# Designing a nanobody against desulfoferrodoxin

The target, desulfoferrodoxin from Bacillota: MAEALQVSIAELLTGDVVKNENISGNMKKMSFYVCPICANVIQSVGEGAFCCCGITLPRLEEEEKDDIHMPQVEVMDGEFHVFLEHEMTKEHYISFFAYVTSNYAQFVKLYPEQNAECRFTRRGHGAVYAYCNRHGLYKVLV

The starting nanobody, numbered sequentially along its chain: QVQLVESGGGLVQPGRSLRLSCAASGYTVSTDIMAWYRQAPGKQRELVASIYRSGRTNYADSVKGRFTISRDNGKNTVYLQMNSLKPEDTAVYYCNVRYKDYWGQGTQVTVSS

Backbone model:
């Protein structure tokens, strides 16, 4: 990282370095980043600058609700059963589910040719996310 | 086979405008999120603008208010209108299918005073 910023060190030392506002970080503001080249997934409690495969990764933004990407959540004896009827091919699949509360997160990476489903231990109110590798990040509250 | 071909780059003076085009073949631009990235020499490639299936758009802070992404589904083409160009906009601009490793070869934009 320092070497990638060598040209800009003088600007960092003399300019206005913008601090992240993560000091009182709220776990419910968890951020996700994905690399379009290698499909790497980065999760962070707060905002940051992340690079992968020569790309400065943009933070995934929550997509508008639709009829096909909203993860379905059923409560089952202390667990959430999360599932989505969705294509799971190499070209088009649900790449991960995540469950995030104020102080807890669980992440399940999914792969093509399996069902889009998982189970999370219930840890209170929060959000469940689904990421589609063509259409982006979708969120439901639980 | 997916092919994206950018065009419209060039050398322009600061304050001028350029319009980039991205013609797609083997891929329908209306079915996914399309994006423009740029890469200045010695820098990482960075997102400039996205256009969603609904027509919603999003922009990097550095270009907001100056650049406009648009799409013509009949021509299967994505555009980037770049107004009020600045020297820091100098870069190779790439068309991309968002979230996927589908890229054009890039078109050079040079803004020089």
């Amino acid at each position: 990282m320092a070497e990638a910023l060598q040209v800009s060190i003088a600007e960092l030392l003399t300019g206005d370095v913008v601090k992240n506002e993560n000091i009182s970080g709220n776990m419910k503001k968890m951020s996700f980043y994905v690399c379009p080249i290698c499909a790497n997934v980065i999760q962070s409690v707060g905002e940051g600058a992340f690079c992968c495969c020569g790309i400065t990764l943009p933070r995934l933004e929550e997509e508008e609700k639709d009829d096909i990407h909203m993860p379905q959540v059923e409560v089952m004896d202390g667990e959430f059963h999360v599932f989505l009827e969705h294509e799971m091919t190499k070209e088009h699949y649900i790449s991960f589910f995540a469950y995030v509360t104020s102080n807890y997160a669980q992440f399940v990476k999914l792969y093509p040719e399996q069902n889009a489903e998982c189970r999370f231990t219930r840890r209170g109110h929060g959000a469940v996310y689904a990421y589609c590798n063509r259409h982006g990040l979708y969120k439901v509250l639980v | 086979q997916v092919q994206l071909v950018e065009s419209g780059g060039g050398l322009v003076q600061p304050g001028r405008s350029l319009r980039l085009s991205c013609a797609a073949s083997g891929y329908t631009v209306s079915t996914d999120i399309m994006a423009w990235y740029r890469q200045a020499p010695g820098k990482q490639r960075e997102l400039v603008a996205s256009i969603y299936r609904s027509g919603r758009t999003n922009y990097a802070d550095s270009v907001k208010g100056r650049f406009t992404i648009s799409r013509d589904n009949g021509k299967n083409t994505v555009y980037l209108q770049m107004n009020s160009l600045k020297p820091e906009d100098t870069a190779v601009y790439y068309c991309n299918v968002r979230y996927k490793d589908y890229w054009g070869q890039g078109t050079q934009v040079t803004v020089s005073s």

Every structure and outcome here is a model's prediction, and none has been checked by experiment.

## CDR2 and CDR3

Q: The binder's R53, in CDR2, rests against target H135. How does binding shift, if at all, with R53S?

A: It is predicted to shift sharply downward, and the model cannot place the binder reliably. Serine is probably too short to replace arginine's packing.

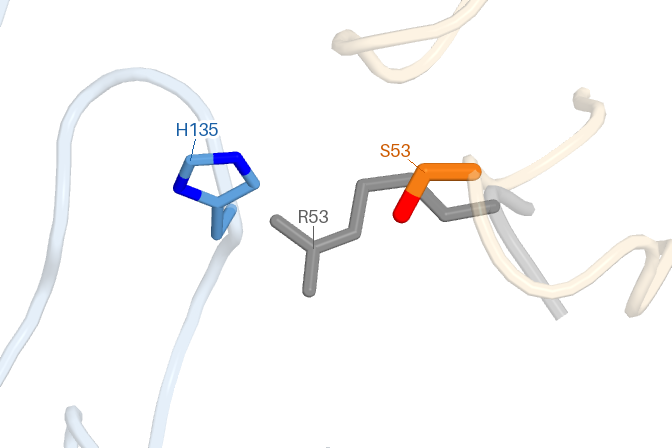
R53S beside target H135, with the old side chain gray, the new one orange and target residues blue. Throughout, dashed lines are the polar contacts of just the one model drawn; a bond that most other predictions lack is treated as absent in the text.

Q: In CDR3, K100 forms a salt bridge and a backbone hydrogen bond with target E91 and leans on target R134. Does K100Q make a weaker binder?

A: Not weaker; stronger, in fact, by prediction. Q100 keeps the R134 contact, although its bonds to E91 disappear, as does the one from binder Y102. Removing a positive charge beside R134 may outweigh those losses. This design becomes the parent sequence.

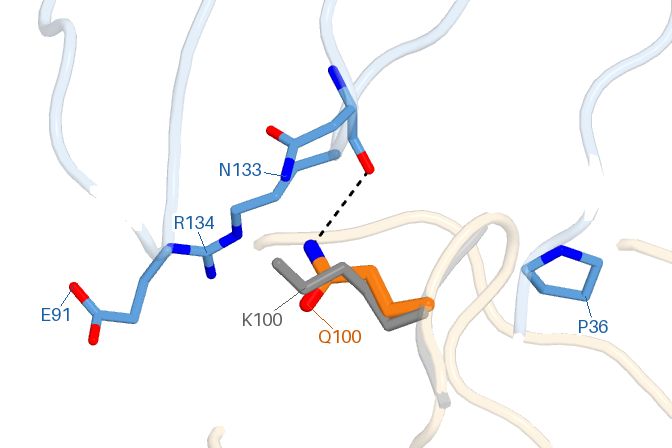
K100Q with target P36, E91, N133 and R134.

Q: The binder's Q100 now lies against target R134. Is Q100Y a gain, a loss or neutral?

A: A large predicted loss. Tyrosine touches target E91, N133 and R134 and hydrogen-bonds to the E91 backbone. The extra contacts don't explain the drop, though a rigid ring may fit awkwardly here.

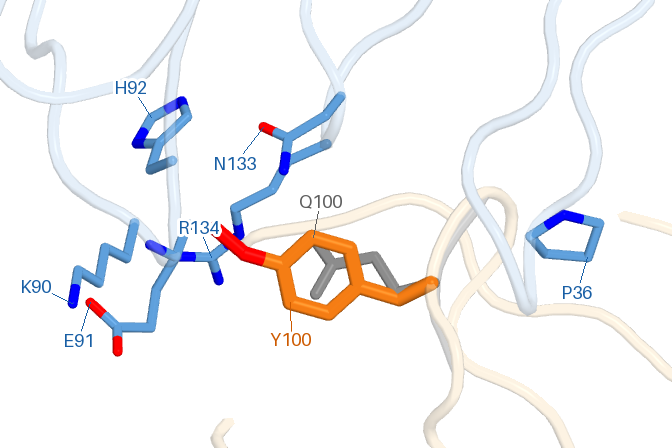
Q100Y with target P36, E91, N133 and R134 among the residues drawn.

Q: Next door, binder Y99 nestles against target L60, Y131, H135 and G136 and hydrogen-bonds to E63. Does Y99I bind more tightly than the parent sequence?

A: No, it is expected to bind far less tightly, and no dependable pose emerges. Isoleucine is hydrophobic, but its short, branched shape probably cannot cover the same surface as a flat ring.

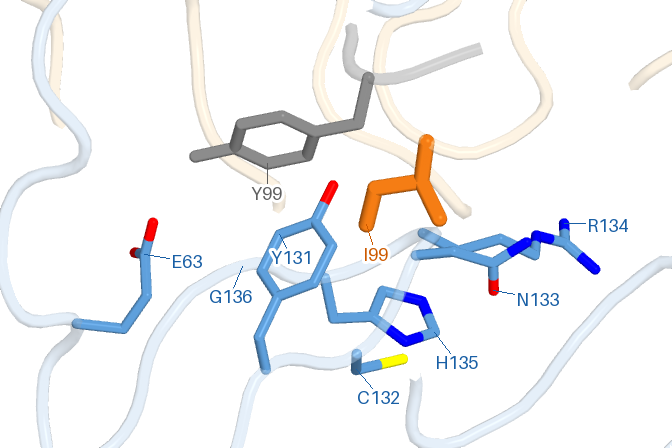
Y99I laid onto the parent's pose, near target E63, Y131, H135 and G136.

Q: What's the verdict on Y99Q, which replaces that same ring against target L60 and Y131 with a polar amide?

A: Unfavourable, with much weaker modelled binding and another uncertain pose. Glutamine can form hydrogen bonds, but it likely lacks the broad nonpolar face this patch favours.

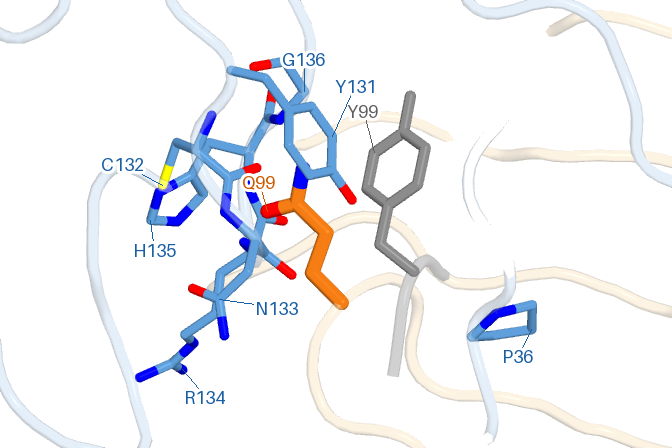
Y99Q laid onto the parent's pose, near target Y131, H135 and G136.

Q: Back in CDR2, R56 forms a salt bridge with target E63. Is R56Y a weaker or stronger partner?

A: Much weaker, the model suggests. Tyrosine finds no lasting contact with the target. Residues 61 to 64 of the target are all glutamates, so losing a positive charge here is plausibly costly.

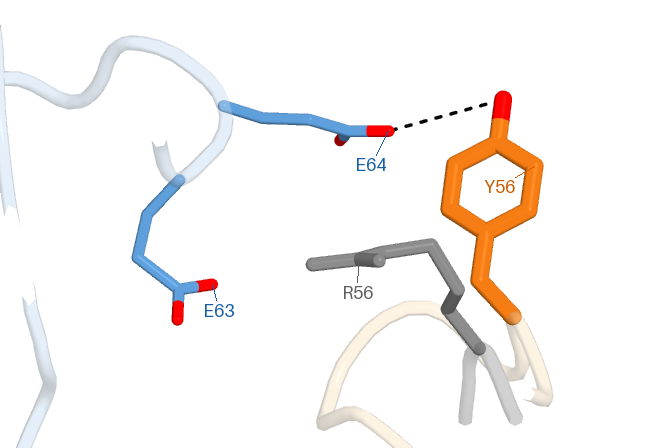
R56Y with target E63 and E64.

Q: The binder's Q100, in CDR3, touches target R134. Which way does binding shift with Q100F?

A: Steeply downward, in the prediction. Phenylalanine settles against target E91 and N133 and leaves R134. With tyrosine faring similarly, aromatic bulk seems to be the problem.

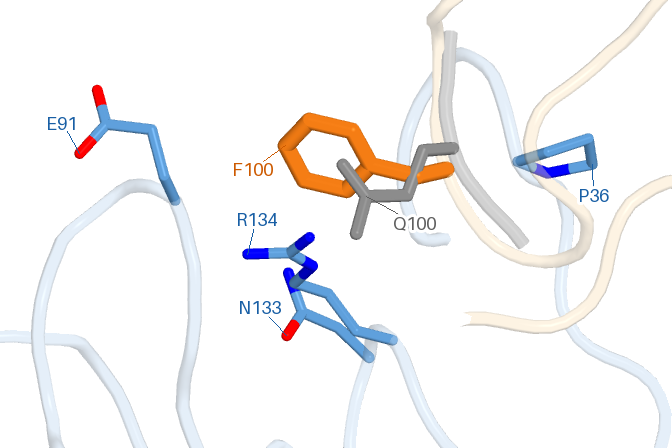
Q100F with target P36, E91, N133 and R134.

Q: Does R56W, which replaces the binder's salt-bridge partner for target E63 with tryptophan, weaken binding?

A: Yes, it is computed to be a far weaker binder, and the model is unsure where it sits. A large neutral ring appears to be a poor match for the acidic loop.

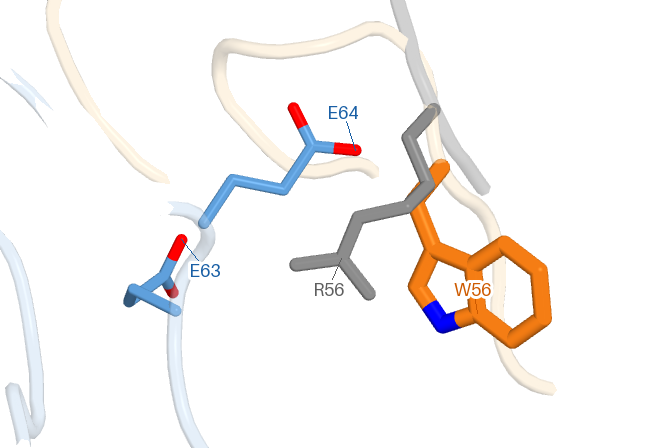
R56W with target E63 and E64.

Q: In CDR3, R98 only grazes target P58, N133 and R134. Is R98Q a gain, a loss or neutral?

A: Roughly neutral for predicted binding. Glutamine still brushes P58 and N133, which suggests the charge is dispensable. The parent sequence keeps its arginine.

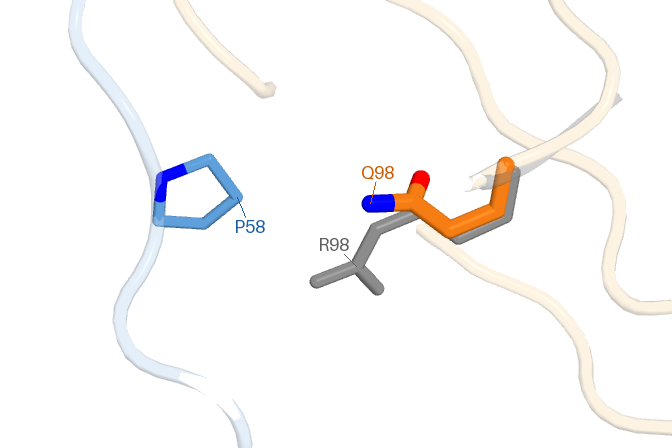
R98Q with target P58.

Q: R98N puts a shorter amide at that same lightly touching position near target P58. Does it bind more tightly than the parent sequence?

A: No, far less tightly by prediction, with no trustworthy pose. Such faint contacts don't account for this. Asparagine is just one carbon shorter than glutamine, but its different backbone preferences may disturb CDR3.

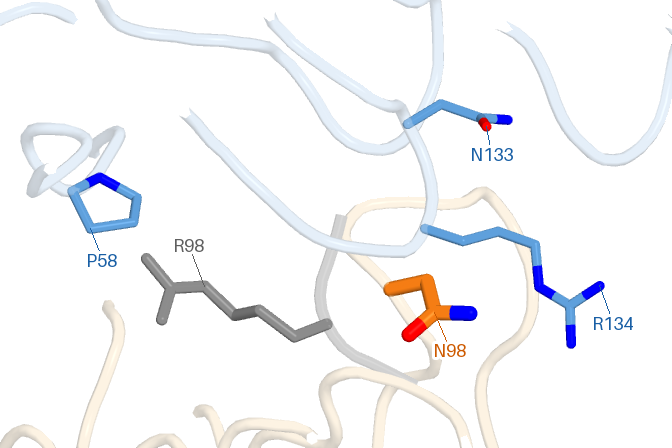
R98N with target P58, N133 and R134.

Q: The binder's D101, also in CDR3, makes a backbone-to-backbone hydrogen bond with target P36 and sits against I37. What's the verdict on D101T?

A: Unfavourable, with much weaker binding expected. Threonine keeps the I37 contact, but the hydrogen bond is gone. Its branching close to the main chain may nudge the backbone out of position.

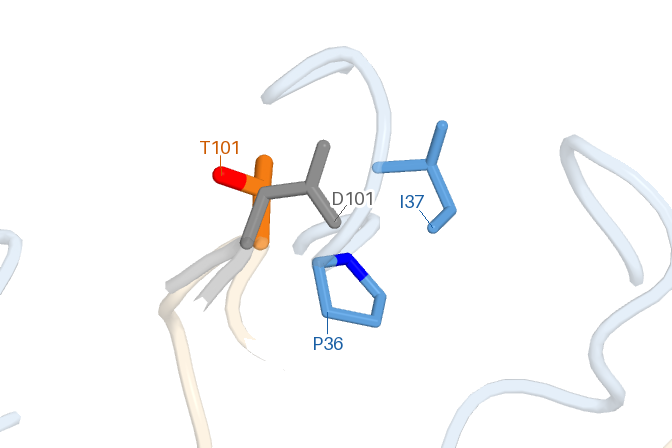
D101T with target P36 and I37.

Q: The binder's Y99 lies on the target patch around L60 and Y131 and hydrogen-bonds to E63. Is Y99F, without the hydroxyl, a weaker or stronger partner?

A: Apparently neither, according to the model. Phenylalanine contacts target L60, Y131, R134 and G136 and gives up the E63 bond. Alongside the isoleucine and glutamine designs, this suggests the ring matters more than the hydroxyl. The parent sequence retains tyrosine.

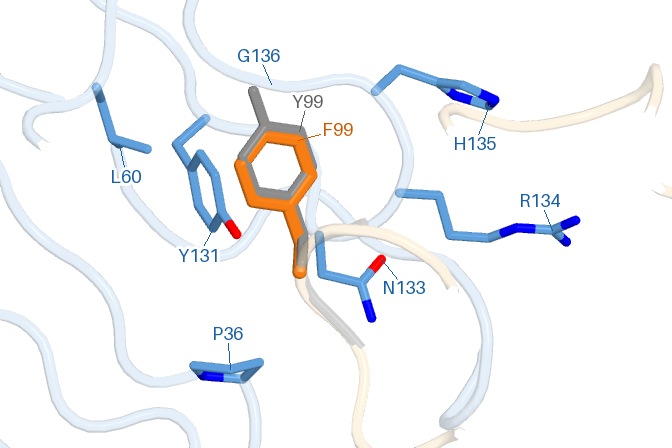
Y99F with target L60, Y131, R134, H135 and G136 among the residues drawn.

Q: In CDR2, R56 pairs with target E63. How does binding shift with R56K?

A: Predicted binding hardly shifts. Lysine loses the salt bridge and only skims target E64. Since both aromatic swaps fared badly, a flexible, positive side chain near the glutamates may matter more than any particular pairing. R56 stays.

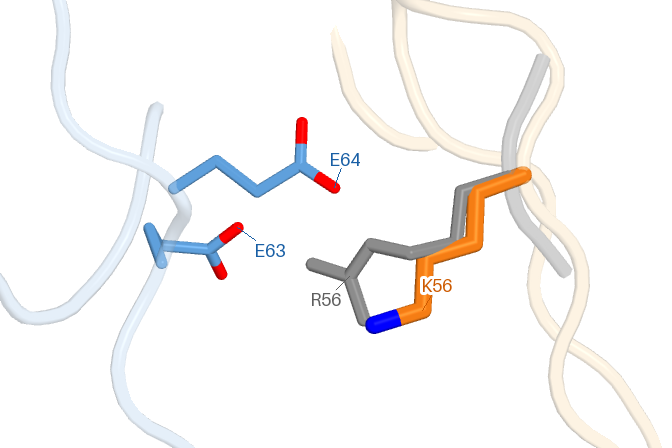
R56K with target E63 and E64.

## CDR1 and CDR2

Q: In CDR1, the backbone of T31 hydrogen-bonds to target H135. Does T31R make a weaker binder?

A: Yes, a weaker one in the model. The hydrogen bond is lost, leaving only a glancing contact with H135. A long, positive side chain may be unwelcome so near target R134.

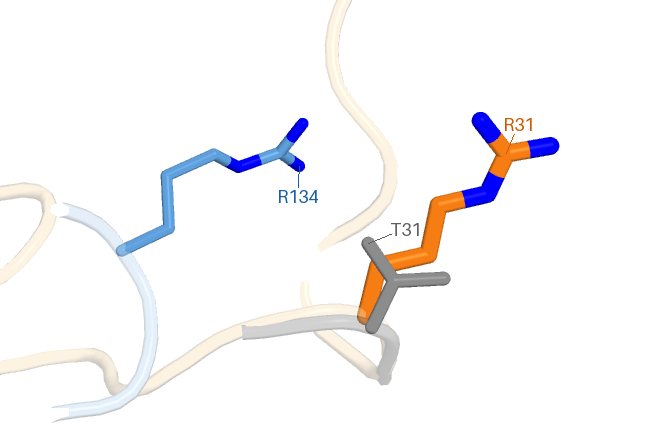
T31R with target R134.

Q: Also in CDR1, I33 presses against target H135. Is I33H a gain, a loss or neutral?

A: A predicted gain. Histidine keeps that packing and adds hydrogen bonds to target E63 and the H135 backbone. A polar ring seems to make use of partners that isoleucine cannot bond with. This design is the new parent sequence.

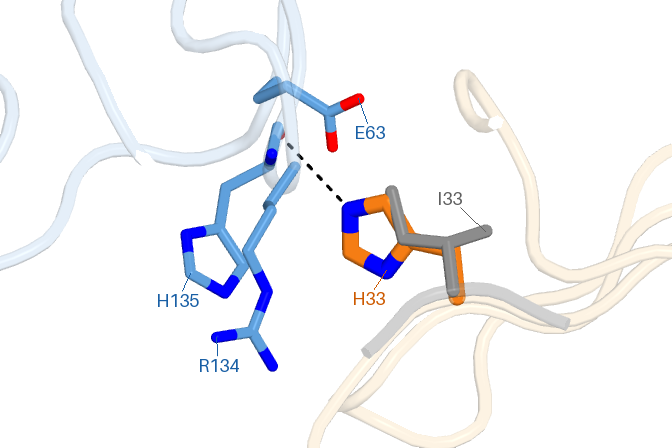
I33H with target E63, R134 and H135.

Q: In CDR2, Y52 makes only light contact with target E61 and E63. Does Y52F bind more tightly than the parent sequence?

A: Yes, it is predicted to bind more tightly, and the swap is kept. Phenylalanine sits more snugly against both glutamates, and its neighbours rearrange. Binder R53 trades its H135 contact for a hydrogen bond to target Y138, and binder S54 meets target E64. Binder R56 exchanges its E63 salt bridge for a hydrogen bond to the target's E62 backbone, while binder H33 loses its bond to the H135 backbone. Dropping the hydroxyl may let CDR2 settle closer to the acidic loop.

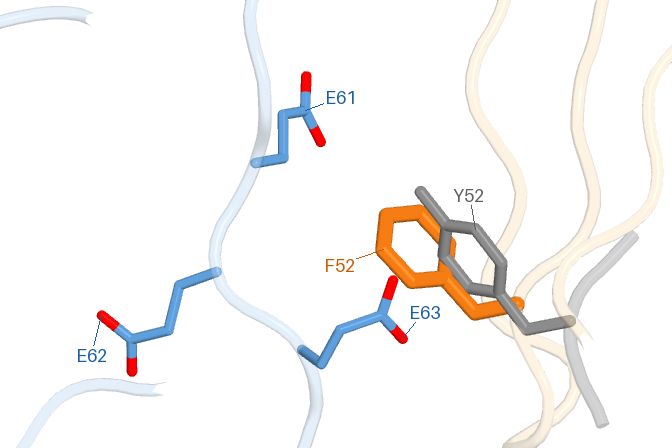
Y52F with target E61, E62 and E63.

## The whole interface

The best design carries I33H, Y52F and K100Q. It has a confidently modelled interface and is predicted to bind far better than the starting nanobody.

Its sequence: QVQLVESGGGLVQPGRSLRLSCAASGYTVSTDHMAWYRQAPGKQRELVASIFRSGRTNYADSVKGRFTISRDNGKNTVYLQMNSLKPEDTAVYYCNVRYQDYWGQGTQVTVSS

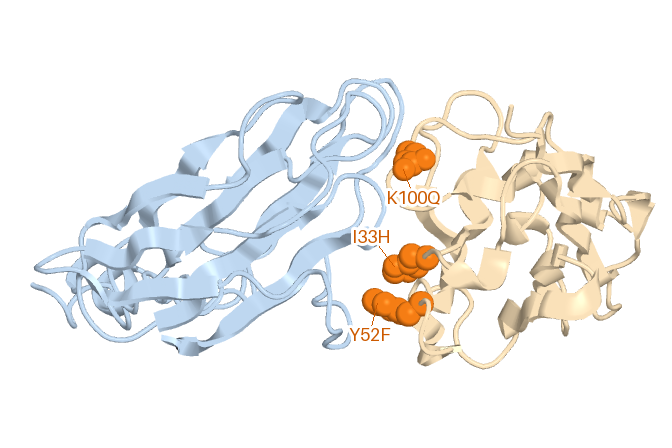
The final complex, with the target pale blue, the binder pale orange and the changed side chains as orange spheres.

In CDR3, the predictions favour an aromatic ring at binder position 99, against target L60 and Y131, and a slim, neutral glutamine at 100, beside target R134. They also favour aspartate at 101, by target P36, and arginine or glutamine at 98.

Facing the target's acidic loop, they favour histidine at 33, phenylalanine at 52 and a positive side chain at 56. Binder R53 is worth keeping, and in the final model it reaches target D66 and Y138.

Other contacts were never varied, so their importance is unknown. Binder D32 pairs with target R134, and framework residues Y37, Q44, R45, L47 and W103 line the target stretch from C51 to P58.

The predictions argue against rings at binder positions 56 and 100, isoleucine or glutamine at 99, short replacements at 53 and 98, threonine at 101 and arginine at 31.